# Designing a minibinder against an Alteromonadales restriction endonuclease

The target was a restriction endonuclease from Alteromonadales.

Target sequence: MNDSVMLSLEDRFSGIKRWKSGKKVALHKPLLILYVLNQYKYNHRRLFNFEYDICEQLGSLLQLFGSGNKIQNPHYPFWRLKNDSLWEVKLQGSIKLTSSGDASKKQLCETKAEGGFIEPIYNKLINNKSAIDILSQLIVKVYFPKALQPALTEFFEIKVISVAKGLHEETTITQYDCNLIDELISEFEF

Starting binder: SKKEKIREILKERVKIIKKYAKEDISPALNYYVNKTLSEMADLVPQTKKNREKLYKFFEKIASQ

A model of the two together, with the target as the first chain:
Amino acid sequence: MNDSVMLSLEDRFSGIKRWKSGKKVALHKPLLILYVLNQYKYNHRRLFNFEYDICEQLGSLLQLFGSGNKIQNPHYPFWRLKNDSLWEVKLQGSIKLTSSGDASKKQLCETKAEGGFIEPIYNKLINNKSAIDILSQLIVKVYFPKALQPALTEFFEIKVISVAKGLHEETTITQYDCNLIDELISEFEF
Amino acid sequence: SKKEKIREILKERVKIIKKYAKEDISPALNYYVNKTLSEMADLVPQTKKNREKLYKFFEKIASQ
Repeated sequence: MNDSVMLSLEDRFSGIKRWKSGKKVALHKPLLILYVLNQYKYNHRRLFNFEYDICEQLGSLLQLFGSGNKIQNPHYPFWRLKNDSLWEVKLQGSIKLTSSGDASKKQLCETKAEGGFIEPIYNKLINNKSAIDILSQLIVKVYFPKALQPALTEFFEIKVISVAKGLHEETTITQYDCNLIDELISEFEF
Repeated sequence: SKKEKIREILKERVKIIKKYAKEDISPALNYYVNKTLSEMADLVPQTKKNREKLYKFFEKIASQ
């Protein structure tokens, strides 16, 4: 993939619309994108069935990387991502939307909804793990808090050749740390 | 031993927490708690009480 094609993809993915409240920004769309990019590395077909490929899997990711305590709503990013010109949703039959223009989980299941990147984007990424990793790294850097970025990089197996080595300073465990560890072990209920 | 395995897992997580403590680690604490408990699934009961103890421990490590 040449540099101009990669830059065009990066520009498109940097402009994703998200809900914001104060300093908090919703991670739902970026997390769906990372999940789909990861699956394309393993040769998943372009379109994902909402009920079988997305609902539970994205729900688990939202619980793992989210702020806790929130009800997981994987149907919102699945439907709303169509508005960013990156994503396609195909339905079997008519769908009834809520007053806010959202598709319910039930409606997405009943219409056998499938979603994925539009063909022009998918065709540029398929069989190109390097491009997928570059794009995944962009998503992590642009949309996620810095404290989560290493965890996401590890979880989604994002391999970018020239960067992370500056963070490999050895952190030493002190005796104080060991004492706190032993205290915690004694406090666990077995 | 069971306790030694727990100790080794916790040592590795403490290294990670200390590495990123210079930044606001609060957004990642739930992730590290969940991951650490998962790694100890056969060693430590996965109760709400043990989860809270681990969360408090990571907060204490991060505040050094």

All structures and binding effects here were computed, and none was tested at the bench.

## Step 1: P27→L + V44→I

In this variant, predicted recognition of the target was intact. In the binder's second helix, L27 lay against target P145, as proline had. The larger loop residue I44 kept target F188 and also reached F190, without evident benefit. The starting design remained the parent, the best design so far and the basis for the next step.

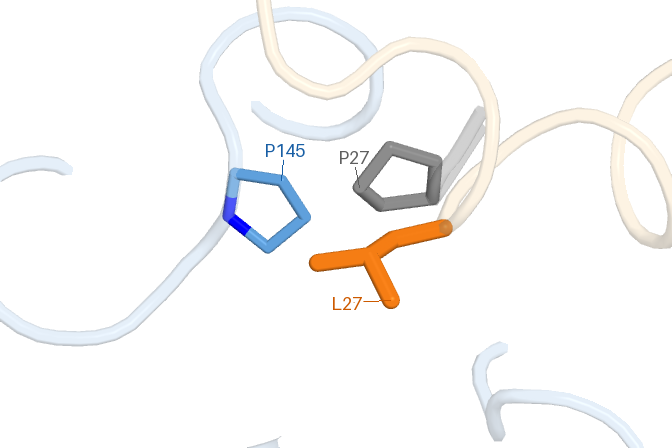
P27→L beside target P145, with the old side chain gray, the new one orange and target residues blue. The close-ups each come from a single predicted structure, whose polar contacts are dashed; the description keeps to bonds found in a majority of the models.

## Step 2: K15→Q + F57→I

Our computed call was no difference, so the parent stayed. In the binder's first helix, Q15 retained target I173 and added a hydrogen bond to the T171 backbone. In its third helix, the smaller I57 held target L180 and L184 but lost I181. Either both changes mattered little or they cancelled.

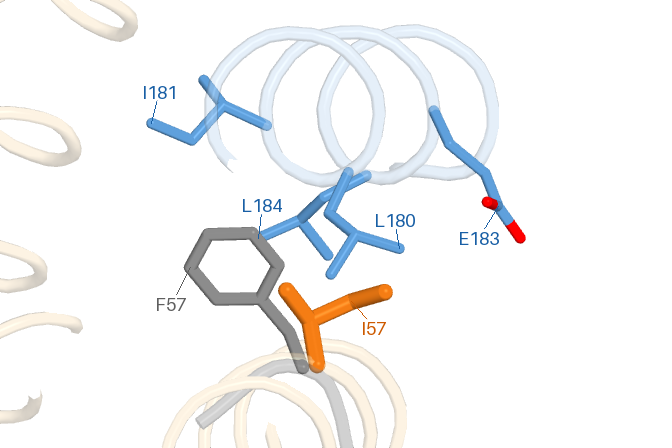
F57→I with target L180, I181, E183 and L184.

## Step 3: K3→Y + K18→L

Following these first-helix substitutions, the binder was expected to hold the target as tightly as the parent, which we kept. Y3 stayed against target I185 and gained a hydrogen bond to D182. Binder K18 had formed a salt bridge with target D177 and a hydrogen bond to the T172 backbone. Leucine's hydrocarbon side chain could supply neither and only grazed that region.

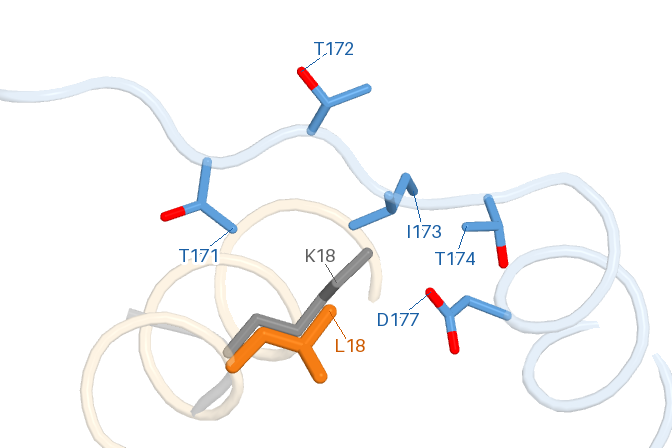
K18→L with target T171, T172, I173, T174 and D177.

## Step 4: K18→H + L43→V

Predicted affinity stood level with the parent's, and neither substitution was retained. Binder H18 replaced the salt bridge to target D177 with a hydrogen bond and lost the link to T172, again suggesting that lysine was dispensable. Binder loop position 43 merely brushed target F190 with either side chain.

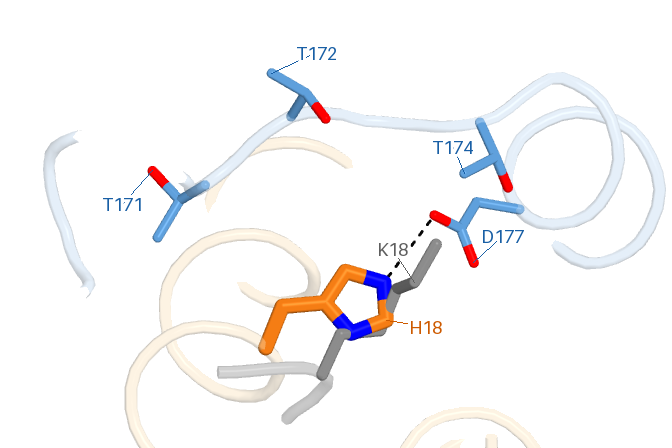
K18→H with target T171, T172, T174 and D177.

## Step 5: K3→A + K15→H

On this prediction, the pair made binding no different, and the parent remained. Shortening binder residue 3 removed most of its contact with target I185, which binder L10 also lost. H15 shifted from target I173 to T171, where its polar ring made a hydrogen bond.

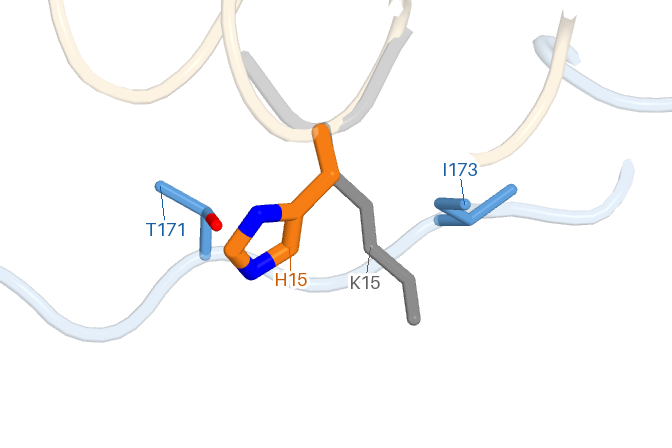
K15→H with target T171 and I173.

## Step 6: Y32→Q + N34→Q

Modelled recognition was preserved in this variant, and we kept the parent. Both substitutions lay in the binder's second helix. Y32 had skimmed target A147 and A151, whereas Q32 found no lasting partner. Q34, a methylene longer than asparagine, settled against the previously grazed target L64.

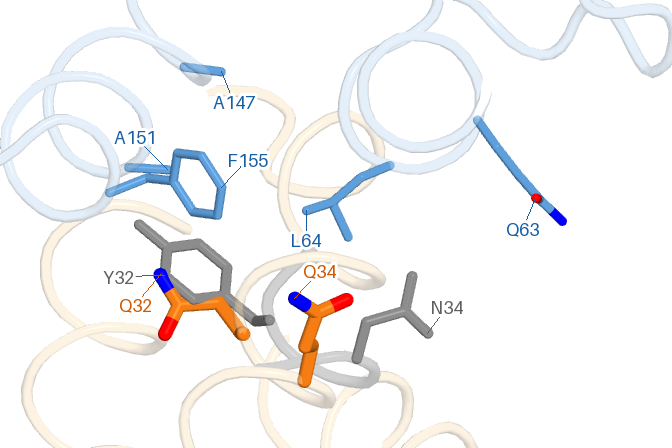
Y32→Q + N34→Q with target Q63, L64, A147, A151 and F155.

## Step 7: K18→R + F57→L

The prediction again came back even, leaving the parent in place. Binder R18 preserved the positive charge and the salt bridge to target D177, though not the hydrogen bond to T172. Binder L57, like isoleucine earlier, covered target L180 and L184 but not I181.

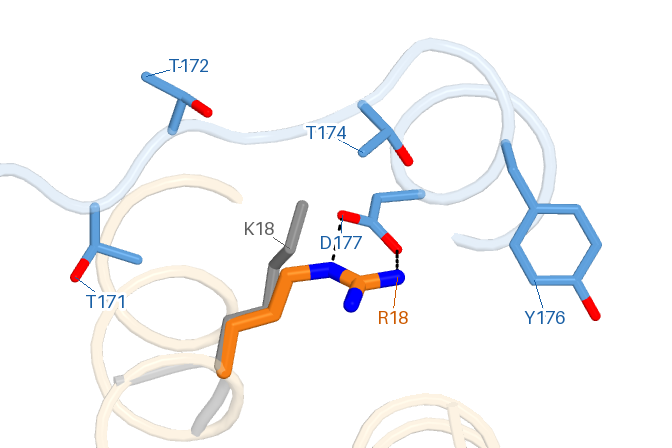
K18→R with target T171, T172, T174, Y176 and D177.

## Step 8: L10→F + Y31→D

With these substitutions, the binder was expected to bind far less tightly, and we discarded them. In the parent's first helix, L10 had nestled among target I181, L184 and I185. In its second, Y31 had covered target L64, F65 and A151.

The variant could not be placed reliably on the target. Phenylalanine may have crowded the first hydrophobic patch, while aspartate may have put an unpartnered charge against the second. Either or both could have been responsible.

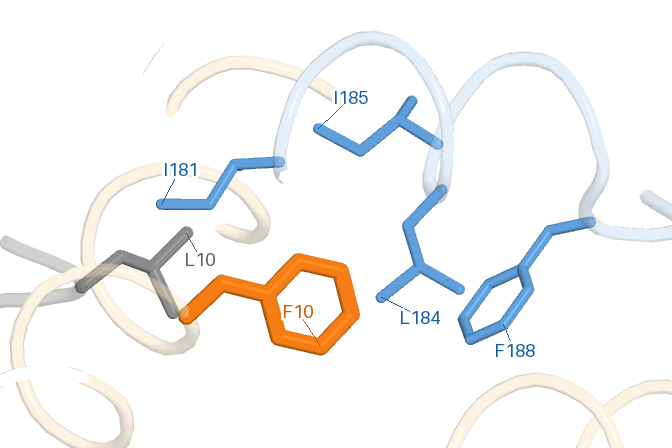
L10→F with target I181, L184, I185 and F188.

## Step 9: E12→K + F57→L

Computed affinity matched that of the parent, which stayed. Position 12 in the binder's first helix had no stable target contact with either charge. Binder L57 again gave up target I181 while holding L180 and L184, further suggesting that a ring was unnecessary here.

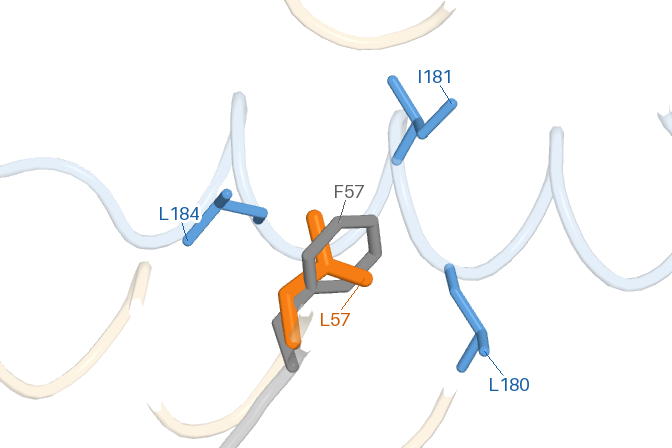
F57→L with target L180, I181 and L184.

## Step 10: P27→M + N34→H

By this estimate, the pair left binding unchanged, and it was not carried forward. The binder's flexible M27 reached target L148 as well as P145, and H34 rested on target L64. Meanwhile, binder E39 came near target E154, and repulsion between those acids may have offset the extra packing.

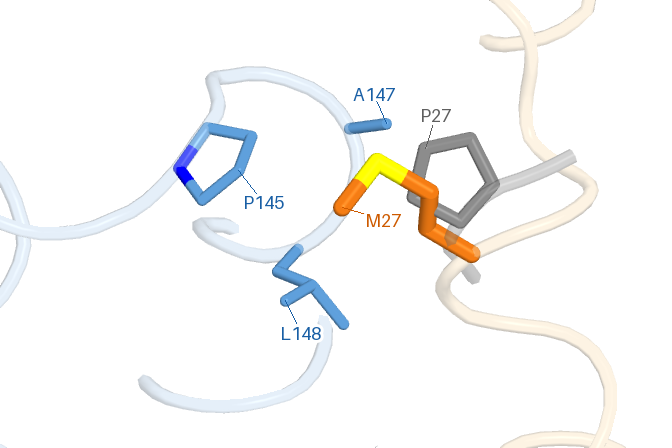
P27→M with target P145, A147 and L148.

## Step 11: R13→A + P27→N

In this variant, predicted recognition was better, and it became the parent. Position 13 in the binder's first helix lacked a steady target contact before and after. Binder N27 traded proline's packing on target P145 for glancing contacts around it.

Nearby, binder N30 gained a hydrogen bond to the target G66 backbone and contact with S67, while binder Y20 moved from target P150 to K146. Removing proline may have let the second helix settle differently, but neither substitution was tested alone.

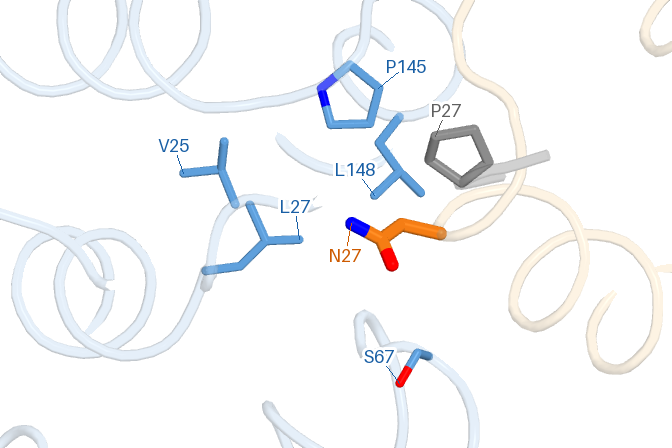
P27→N with target V25, L27, S67, P145 and L148.

## Step 12: N27→L + K48→E

The computed verdict was better, and both substitutions entered the parent. Binder L27 restored packing against target P145, a plausible nonpolar partner. Position 48 in the binder's third helix had no steady target contact with either charge. Since L27 had brought no gain in step 1, the surrounding sequence or the charge reversal may have mattered.

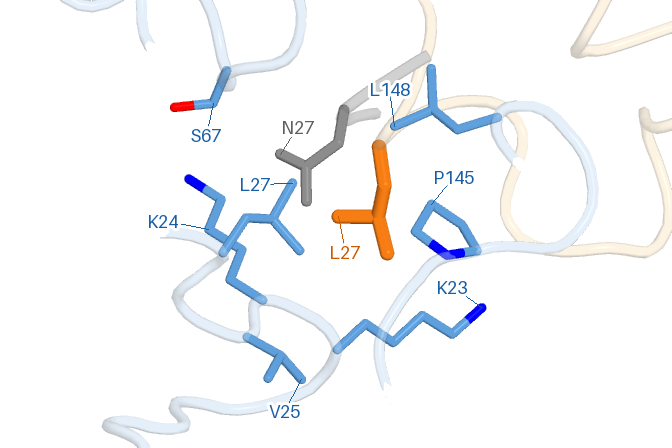
Binder N27→L with target K23, K24, V25, L27, S67, P145 and L148.

## Step 13: Y20→L + E23→A

After these substitutions, the binder was predicted to bind much less tightly, so the parent stayed. The binder's loop residue Y20 had rested on target K146 and A147, and E23, in the second helix, on K146. The variant yielded no trustworthy bound arrangement. Losing a broad aromatic surface, an acid beside a lysine, or both may have loosened this region.

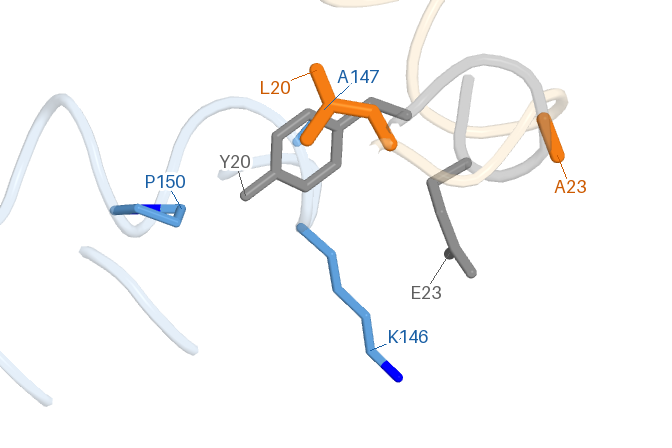
Y20→L + E23→A with target K146, A147 and P150.

## Step 14: D24→W + N50→K

Predicted affinity fell far below the parent's, and we dropped the pair. In the binder's second helix, D24 had grazed target K23 and P145, whereas W24 lay against K23. In the third helix, K50 kept asparagine's contacts with target F188 and E189, including the hydrogen bond to the E189 backbone.

Elsewhere, binder N30 lost its hydrogen bond to target Q63, and binder V44 and P45 lost target F188 and E189, respectively. The larger side chains may have shifted the binder, though the contacts did not readily explain so large a drop.

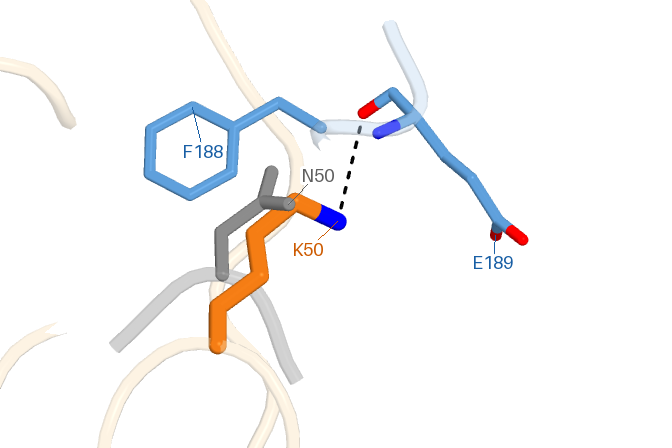
N50→K with target F188 and E189.

## Step 15: V44→I + F57→V

On this prediction, binding was no different, and the parent was retained. Binder I44 again spanned target F188 and F190. The short V57 reached only target L184, but binder I61 now met L180, perhaps compensating.

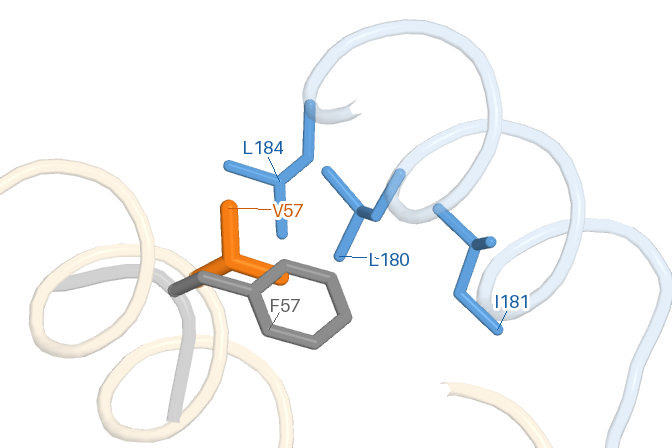
F57→V with target L180, I181 and L184.

## Step 16: K19→S + M40→Y

Modelled recognition improved in this variant, which became the parent. In the binder's first helix, K19 had brushed target E169 and T171, and S19 brushed only T171. In its second, Y40 took over methionine's contact with target F188, an aromatic pairing that may have fitted better. Binder D24 also gained packing on target P145 and K146 and a hydrogen bond to the K146 backbone. The credit could not be divided between the substitutions.

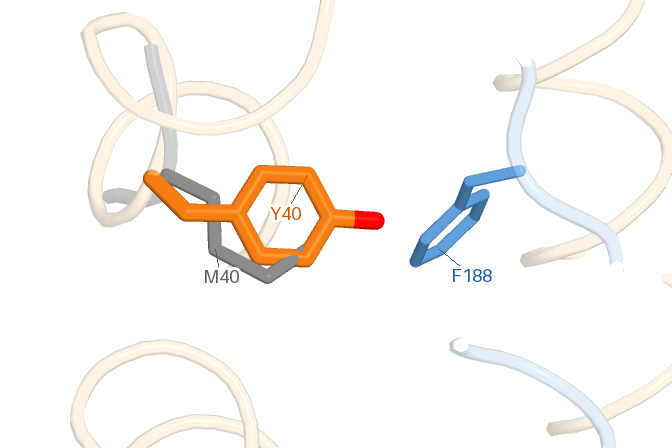
M40→Y with target F188.

## Step 17: S19→K + E48→K

The computed call was worse, so the parent stayed. Binder residue 19 still only grazed target T171, and residue 48 still had no stable partner. Yet binder D24 lost its new contacts with target P145 and K146, even with Y40 present. Restoring the lysines made the binder more positive, which may have acted indirectly; their own contacts did not explain the decline.

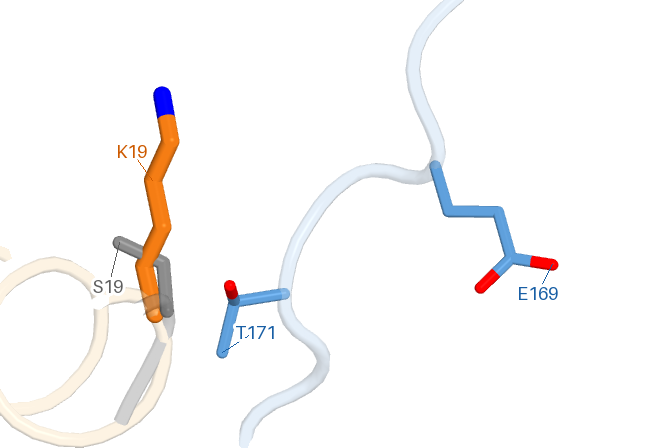
S19→K with target E169 and T171.

## What the predictions favored

The best design came from step 16 and carried R13→A + K19→S + P27→L + M40→Y + K48→E. Its predicted binding was far better than the starting design's, with a confidently modelled interface.

Final binder: SKKEKIREILKEAVKIIKSYAKEDISLALNYYVNKTLSEYADLVPQTEKNREKLYKFFEKIASQ

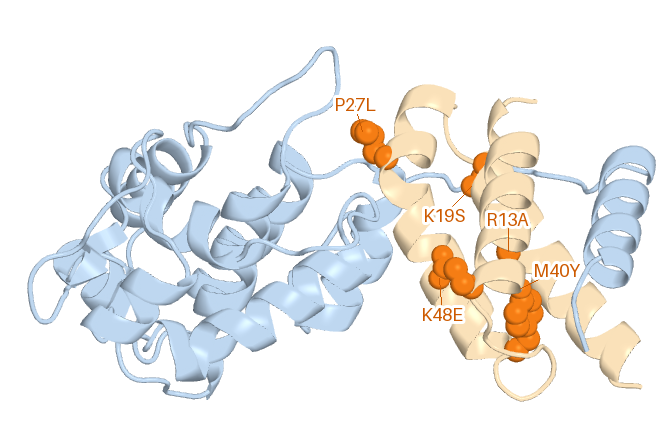
The final complex, with the target pale blue, the binder pale orange and side chains that differ from the start as orange spheres.

The predictions favored hydrophobic coverage of the target's C-terminal region. Binder I6, L10, V14 and F57 together covered target I173, L180, I181, L184, I185 and F190, while binder Y40 and V44 met F188. Smaller hydrophobic residues were tolerated at binder position 57.

A second patch favored binder Y31 against target L64, F65, L148 and A151, with binder Y20, L27 and A28 along target P145 to L148. Short polar side chains accompanied this packing: binder D24, N30 and N50 made hydrogen bonds to the target backbone. Binder R7, K18 and K49 paired with target D182, D177 and E189, respectively, although K18 appeared replaceable.

The changes to avoid, on these predictions, were L10→F + Y31→D, Y20→L + E23→A, D24→W + N50→K and, less severely, restoring lysines at binder positions 19 and 48. Each warning applied to the pair. Extra contacts alone often brought nothing, while every predicted gain included removing a lysine or arginine that scarcely met the target, hinting that lower positive charge suited this binder.